Target: ArnR1-like winged helix-turn-helix domain-containing protein, from Nitrososphaerota.

Target sequence: MAKSQTTATVLRTISDDRSMELFRTIAHGSIDSESLKGKTKLTRKQYYSRLSRMTKSGLVRKKSGKYTLTAFGKVVYDSQMTVDNALTNFWKLKAIDSLEMSNELPKEEQQKLIDTLLDNQELKGILVKGP

Starting binder sequence: SEKTIRQILAILDRMDPTTRRIATPILQDAMDAGATVGDEEGLLAVIKELAEIMLKIAEERQAAAQ

Backbone model:
């Protein structure tokens, strides 16, 4: 187990757009280093630095000359897709905030509006479940 | 866009007075909250969609009461 791994350190590993793009490219399938680097616009130093951090964090591994997500990496990938889904629905989530502030809208109708407006079951589950 | 705003107003005009009174402040709050972030067309598209759903649910409520 890597020492000092926290949620923050894991998220920091993929926190910039270039690191996220690299992570997502690996997630789409096992890929050799030459092809992977060719799919990015990164310099050699930028590429190997980011890839090294992802490997050390346990997000990816190299096997038989190809990079792939670890089991840990697959879980983190699903988590960041949830953030991506939330961003895709950004305006709908803000509209839901406005719905929830209304004093005159019955809760049953409020929920019907949310269910119809937000066509994403994962996000609906998160909003119903609460923190 | 002026076209999307007119479409939203037309949807509001189709609501019964009670539904329109409840919907108007909700739509205004959502519009105001979104104005601070930018992307006016994305905001207006969602405001329009919300208005359409409010109208549809109000019409379904009225039909069920018959």
């Amino acid at each position: 187990m890597a020492k000092s791994q926290t949620t923050a350190t894991v998220l920091r590993t993929i926190s910039d757009d270039r690191s996220m793009e690299l992570f997502r490219t690996i997630a789409h399938g096992s890929i050799d280093s030459e092809s992977l680097k060719g799919k990015t616009k990164l310099t050699r130093k930028q590429y190997y630095s980011r890839l090294s951090r992802m490997t050390k964090s346990g997000l990816v591994r190299k096997k038989s000359g190809k990079y792939t997500l670890t089991a840990f990496g697959k879980v983190v990938y699903d988590s960041q897709m949830t953030v991506d889904n939330a961003l895709t629905n950004f305006w709908k989530l803000k509209a839901i905030d406005s719905l929830e502030m209304s004093n005159e809208l019955p809760k049953e109708e409020q929920q019907k509006l949310i269910d119809t407006l937000l066509d994403n079951q994962e996000l609906k589950g998160i909003l119903v479940k609460g923190p | 866009s002026e076209k999307t705003i007119r479409q939203i107003l037309a949807i509001l005009d189709r609501m019964d007075p009670t539904t329109r009174r409840i919907a108007t402040p909700i739509l205004q709050d959502a519009m105001d909250a979104g104005a601070t972030v930018g992307d006016e067309e994305g905001l207006l598209a969602v405001i329009k969609e919300l208005a359409e759903i409010m109208l549809k649910i109000a019409e379904e409520r009225q039909a069920a009461a018959q």

All structures and binding outcomes here are computational predictions, and none has been measured.

## Trial 1: Leu43Ala and Ile53His

Both mutations fall in the binder's third helix, where Leu43 rests against target Trp91 and Ile53 against target Leu113, Thr116 and Leu117. Computed binding is about unchanged, so the starting sequence remains the working design.

Ala43 still reaches Trp91, while His53 keeps only Thr116. Binder Asp29 picks up target Met101, and binder Glu49 loses its salt bridge to target Lys92. These shifts may be minor or may offset one another.

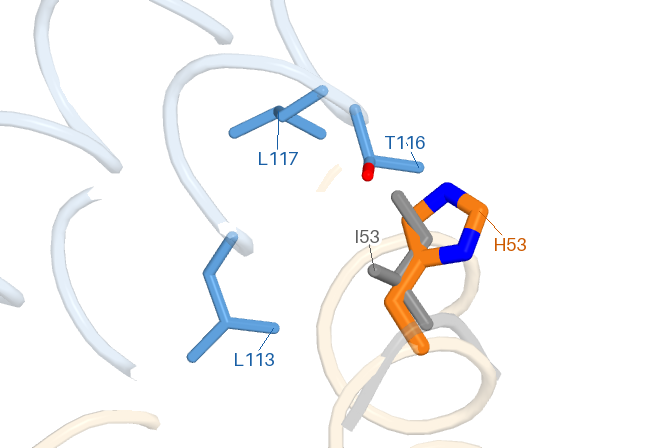
Ile53His with target Leu113, Thr116 and Leu117, showing the old side chain in gray, the new one in orange and target residues in blue. Dashes in these pictures mark polar contacts in a single prediction; the text goes by what most predictions agree on, which may be fewer bonds.

## Trial 2: Arg21Tyr and Glu49Trp

Two charged binder residues become aromatic. Arg21, in the second helix, pairs with target Glu104, while Glu49, in the third, pairs with target Lys92 and touches Leu117. The variant is predicted to bind far worse.

It cannot be placed reliably on the target. Removing both salt bridges is a plausible cause, though the added bulk may also matter, and neither mutation is tested alone.

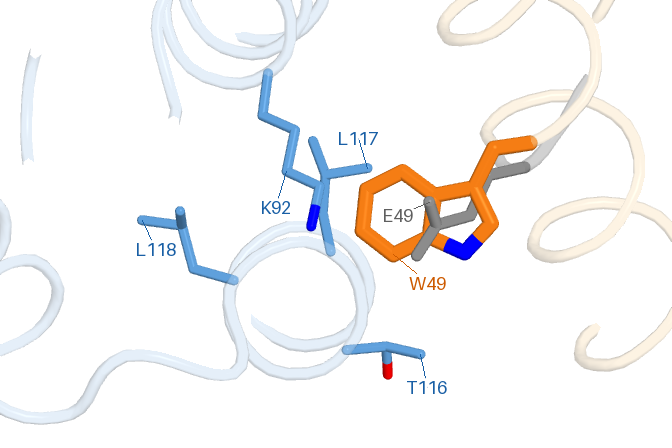
Glu49Trp with target Lys92, Thr116, Leu117 and Leu118.

## Trial 3: Asp29Glu

Asp29, in the binder's second helix, lies against target Ser98 and hydrogen-bonds to it. Glutamate extends the same charge by one methylene group. The score is about level, and Asp29 stays.

Glu29 touches Ser98 without the hydrogen bond, which suggests that this bond contributes little on its own.

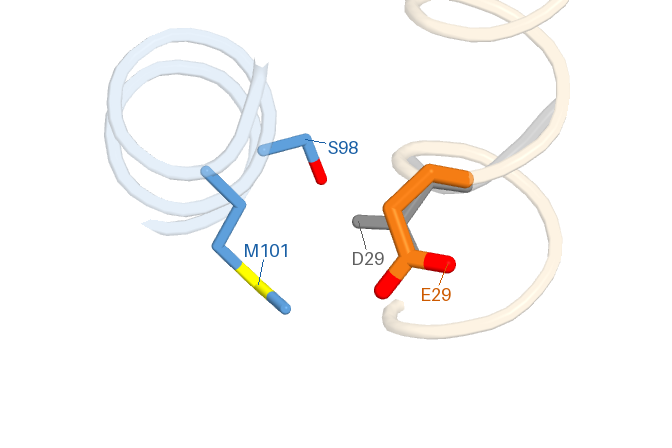
Asp29Glu beside target Ser98 and Met101.

## Trial 4: Leu50Tyr

Tyrosine replaces binder Leu50, which makes a hydrophobic contact from the third helix to target Leu99. Computed binding goes down sharply.

No dependable model of the complex emerges. The space beside Leu99 probably suits a compact aliphatic side chain and cannot accommodate a longer, rigid ring with a polar tip.

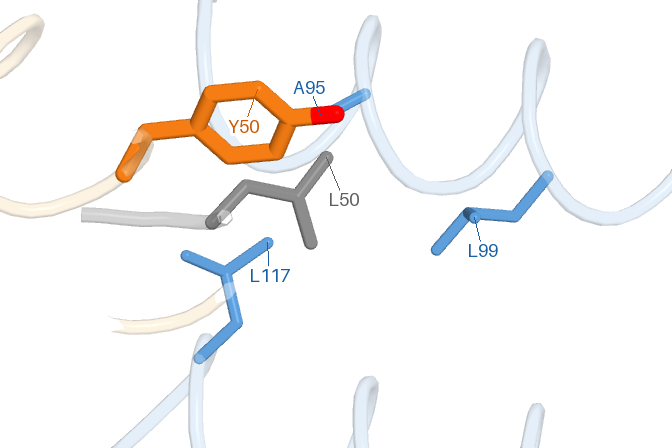
Leu50Tyr with target Ala95, Leu99 and Leu117.

## Trial 5: Leu50Asp and Ile57Val

Binder Leu50, the partner of target Leu99, becomes acidic, and Ile57, which lies against target Lys112 and Leu113, loses a carbon. The pair is far inferior by the score.

The binder's position is uncertain. Burying a carboxylate beside a leucine would be costly and is a likely cause, but a contribution from Val57 cannot be excluded.

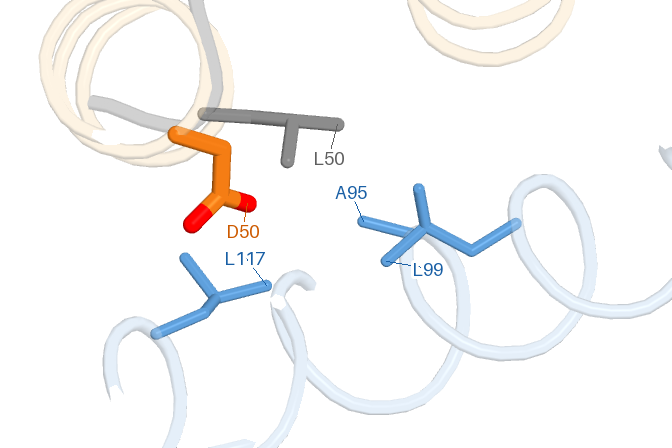
Leu50Asp, laid onto the working design's pose, with target Ala95, Leu99 and Leu117.

## Trial 6: Ala30Lys and Gly42Trp

Two small binder residues grow. Ala30, in the second helix, has a backbone hydrogen bond with target Ser98, and Gly42, in the third, only grazes target Trp91. This variant is predicted to bind worse.

Its contacts cannot be assigned with confidence. Crowding by the new indole or a poorly accommodated lysine charge could each account for the loss.

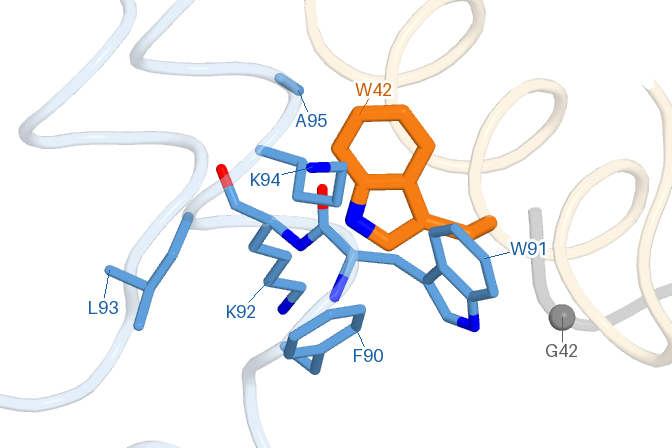
Gly42Trp, overlaid on the working design's pose, with target Phe90 through Ala95.

## Trial 7: Gly34Tyr

Gly34, in the binder's second helix, makes only marginal contact with target Trp91. With tyrosine in its place, computed binding goes down.

The prediction gives no reliable arrangement of the two chains. A bulky, rigid ring may be hard to fit this close to Trp91.

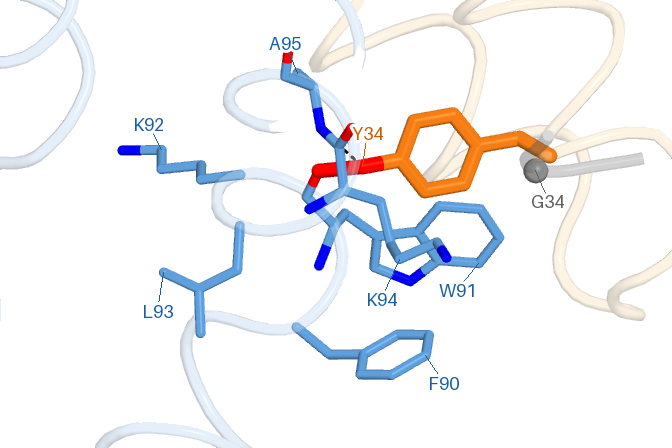
Gly34Tyr with the target stretch from Phe90 to Ala95, including Trp91.

## Trial 8: Val46Gln

Glutamine replaces Val46, which sits in the binder's third helix against target Trp91 and Lys92. The result is inferior by the score.

There is no trustworthy geometry to inspect. Valine presumably offers a compact nonpolar surface to the indole and the lysine's carbon chain, which a longer, polar amide would match less well.

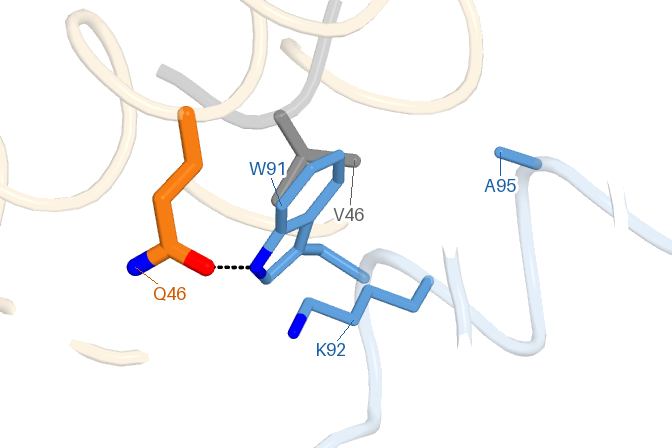
Val46Gln near target Trp91, Lys92 and Ala95.

## Trial 9: Met54Ile

Binder Met54 reaches from the third helix to target Leu113, and isoleucine keeps the position hydrophobic. The variant is predicted to bind much worse.

Its placement on the target is unresolved. Shape seems to matter here: methionine is long and flexible, whereas isoleucine branches next to the backbone and may fall short of Leu113 or crowd its neighbors.

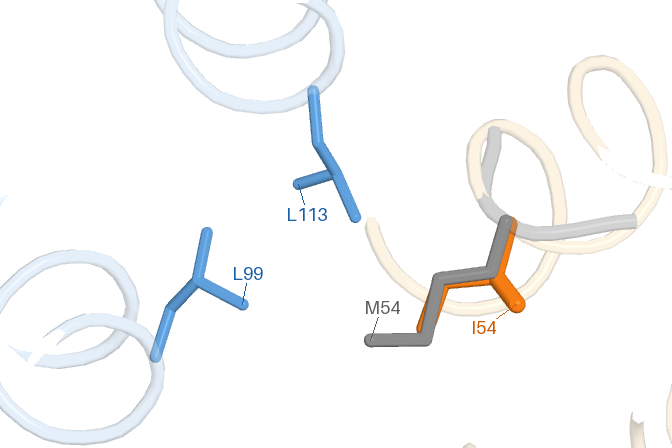
Met54Ile with target Leu99 and Leu113.

## Trial 10: Glu49Ile and Leu50Trp

Adjacent binder residues change together. Glu49 forms a salt bridge with target Lys92 and touches Leu117, while Leu50 meets target Leu99. Computed binding drops steeply, and the starting sequence is still the working design.

The modelled complex is too uncertain to read. Tryptophan may overfill position 50, as tyrosine seems to, and isoleucine cannot form the salt bridge. Their effects are not separated.

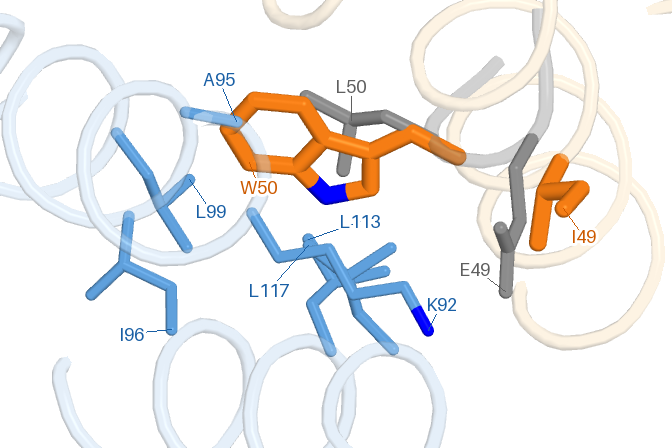
Leu50Trp and Glu49Ile with target Lys92, Ala95, Ile96, Leu99, Leu113 and Leu117.

## Trial 11: Ala30Ile and Val37Tyr

Both mutations enlarge side chains on the binder's second helix. Ala30 has its backbone hydrogen bond with target Ser98, and Val37 lies against target Phe90 and Trp91. The pair is predicted to bind better, and both mutations enter the working design.

Ile30 packs against target Ala95 and Ser98, and Tyr37 keeps both aromatic partners, although binder Ile53 loses target Leu113. Fuller nonpolar packing at 30, a broader aromatic surface at 37, or both could explain the gain.

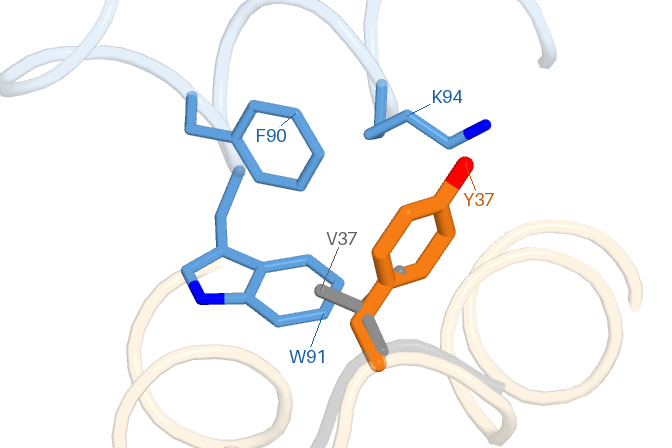
Val37Tyr with target Phe90, Trp91 and Lys94.

## Trial 12: Ile57Arg

Arginine replaces Ile57, which contacts target Lys112 and Leu113 from the binder's third helix. Computed binding goes up, and Arg57 is carried forward.

Arg57 retains both contacts and also reaches target Glu109, packing against it and forming a salt bridge. Its carbon chain probably stands in for isoleucine, while the new ion pair appears to outweigh having a positive charge close to Lys112.

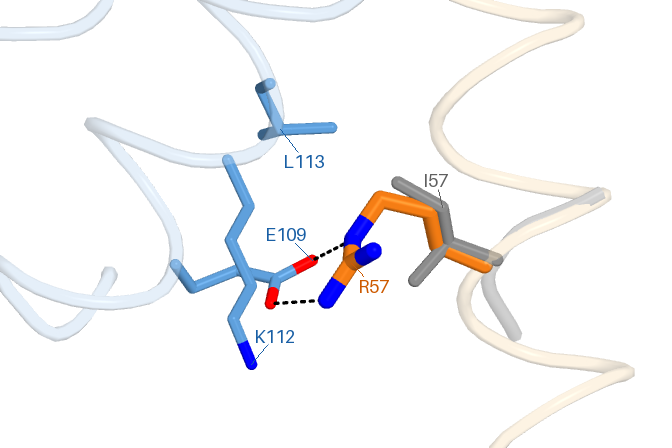
Ile57Arg among target Glu109, Lys112 and Leu113.

## Trial 13: Leu43Ser

Binder Leu43, which rests against target Trp91, becomes a small polar serine. The variant is superior by the score and becomes the working design.

Ser43 still touches Trp91, and the new contacts appear on the binder's second helix: Ile30 and Ala33 now meet Trp91, and Asp29 forms a salt bridge with target Lys94. Removing leucine may let that helix and the tryptophan settle closer together.

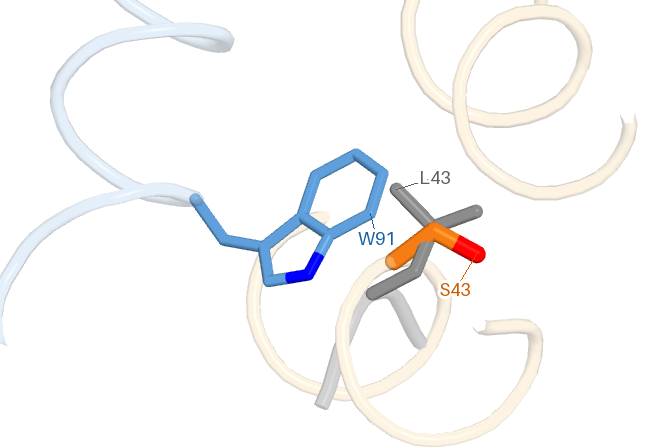
Leu43Ser beside target Trp91.

## Trial 14: Ser43Gln

Glutamine puts a longer polar side chain in place of binder Ser43, next to target Trp91. Computed binding holds about steady, and Ser43 stays.

Gln43 keeps the contact, and Asp39, in the binder's loop, gains a backbone hydrogen bond with Trp91 to no evident benefit. Small size is apparently not required at 43.

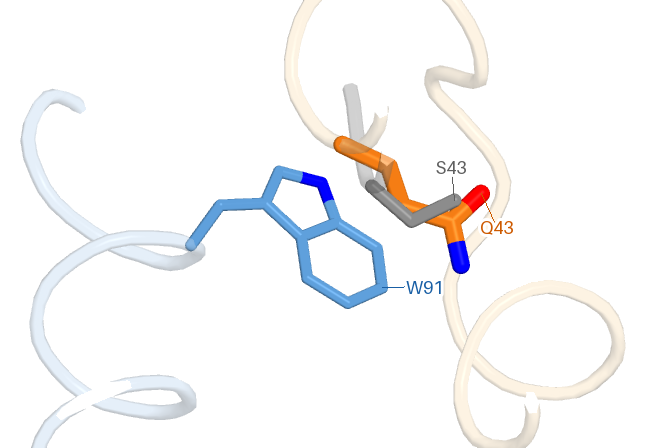
Ser43Gln with target Trp91.

## Trial 15: Ala33Gly and Ser43Met

Binder Ala33 gives up the methyl group that meets target Trp91 and Lys94, while Ser43, also against Trp91, becomes methionine. By the score the pair is comparable to the working design, and it is not adopted.

Met43 touches Trp91, but Gly33 hardly reaches either former partner. Binder Ile30 loses target Ser98, and binder Asp39 no longer packs against Trp91. The thinner contacts do not explain the level outcome.

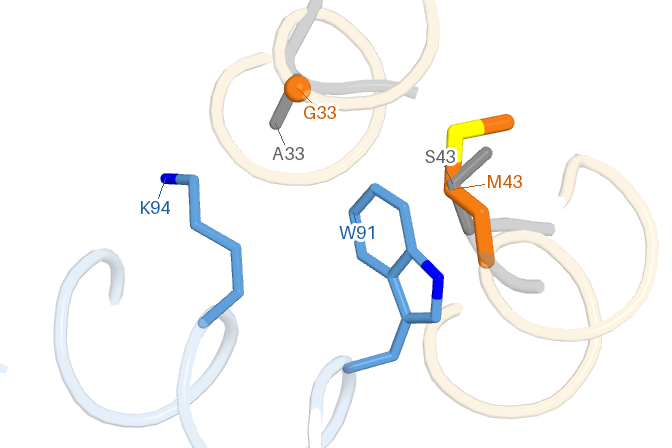
Ala33Gly and Ser43Met with target Trp91 and Lys94.

## Trial 16: Ser43Leu and Arg57Asn

Binder Ser43, beside target Trp91, returns to leucine. Asparagine replaces Arg57, which pairs with target Glu109 and lies along Lys112 and Leu113. The variant is predicted to bind far worse.

Asn57 has no salt bridge and only brushes Lys112 and Leu113. Leu43 still touches Trp91, but the contacts that binder Asp29, Ile30 and Ala33 gain in trial 13 disappear. Binder Leu50 and Ile53 pick up target Leu113 without making up the difference. Both mutations probably contribute, since each removes a residue that helps when introduced alone.

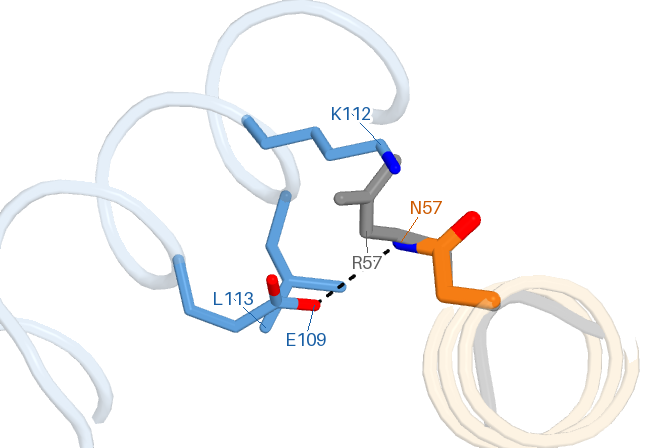
Arg57Asn with target Glu109, Lys112 and Leu113.

## Trial 17: Ser43Met

Methionine again replaces binder Ser43 against target Trp91, this time alone. There is little change in computed binding, so serine is retained.

Met43 keeps the contact, while binder Asp39 loses its packing against Trp91. Serine, glutamine and methionine fare alike, so leucine's drawback may be its branched shape more than its hydrophobicity. Alanine brings no gain in trial 1, but there it comes with Ile53His in a different background.

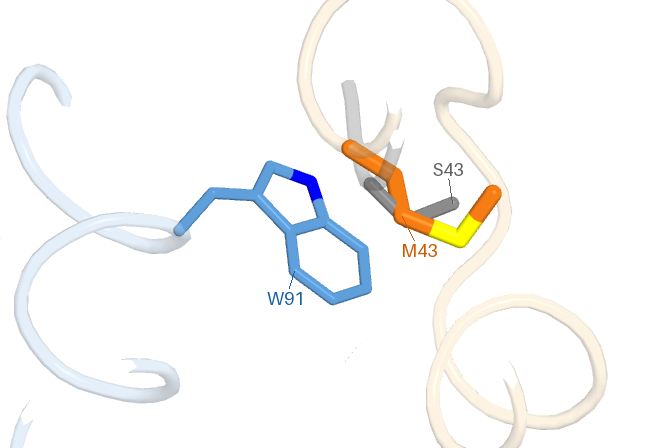
Ser43Met next to target Trp91.

## Trial 18: Ile26Val

Ile26, in the binder's second helix, spans target Ser98, Leu99 and Ser102. Trimming it to valine leaves predicted binding much the same, and Ile26 stays.

Val26 holds Ser98 and Leu99 but loses Ser102, while binder Ile22 gains target Glu104. Either the Ser102 contact matters little or the new one compensates.

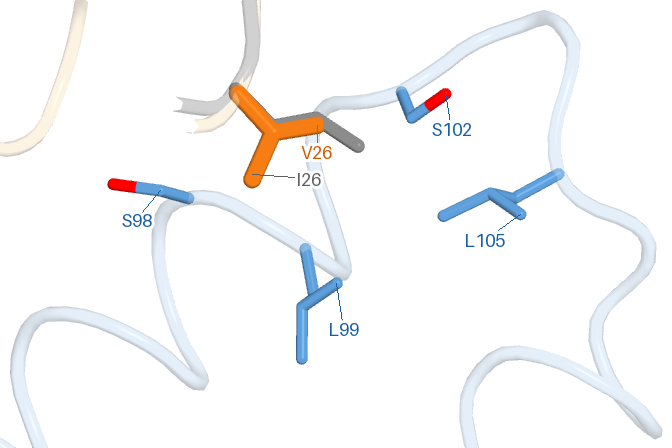
Ile26Val with target Ser98, Leu99, Ser102 and Leu105.

## Trial 19: Gly34Lys and Ser43Met

Lysine replaces binder Gly34, at the fringe of target Trp91, and methionine replaces Ser43, which touches the same residue. The variant roughly ties by the score, and neither mutation is kept.

Lys34 scarcely meets Trp91, Met43 lies against it, and binder Asp39 again loses its packing there. A flexible lysine can perhaps turn away where tyrosine cannot, although the two are tested in different backgrounds.

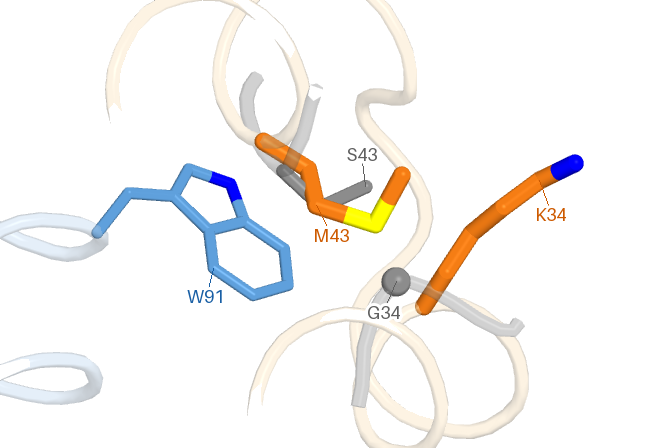
Ser43Met and Gly34Lys with target Trp91.

## The final design and what the target wants

The best design overall is the one from trial 13, which carries Ala30Ile, Val37Tyr, Leu43Ser and Ile57Arg. It is predicted to bind far better than the starting sequence, and its interface is modelled with confidence.

Final binder sequence: SEKTIRQILAILDRMDPTTRRIATPILQDIMDAGATYGDEEGSLAVIKELAEIMLKRAEERQAAAQ

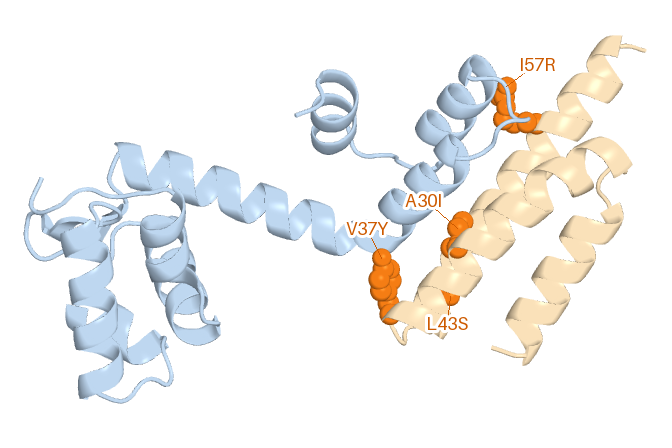
The whole final complex, with the target in pale blue, the binder in pale orange and the side chains that differ from the start as orange spheres.

The predictions favor two binder helices that cover a largely nonpolar target surface, with complementary charges around it. At the center, they favor binder Leu50 against target Leu99 and Met54 against target Leu113. Binder position 26, also beside Leu99, accepts isoleucine or valine.

Target Trp91 gathers a cluster of binder residues. The favored set includes compact, nonpolar Val46 and the pair Ile30 and Tyr37, whose separate contributions are unknown, while Asp39 supplies a hydrogen bond. At binder position 43, serine, glutamine and methionine serve about equally well.

Among the charges, the predictions favor arginine at binder position 57, where it combines packing with a salt bridge to target Glu109. Binder Arg21, Asp29, Glu49 and Arg61 pair with target Glu104, Lys94, Lys92 and Glu109 respectively, though no trial isolates the value of these bridges.

The single changes to avoid in the binder, by these predictions, are tyrosine at 50 and isoleucine at 54 above all, followed by glutamine at 46, tyrosine at 34 and leucine at 43. Paired mutations also cast doubt on aspartate or tryptophan at 50, asparagine at 57, aromatics at both 21 and 49, and lysine at 30 combined with tryptophan at 42.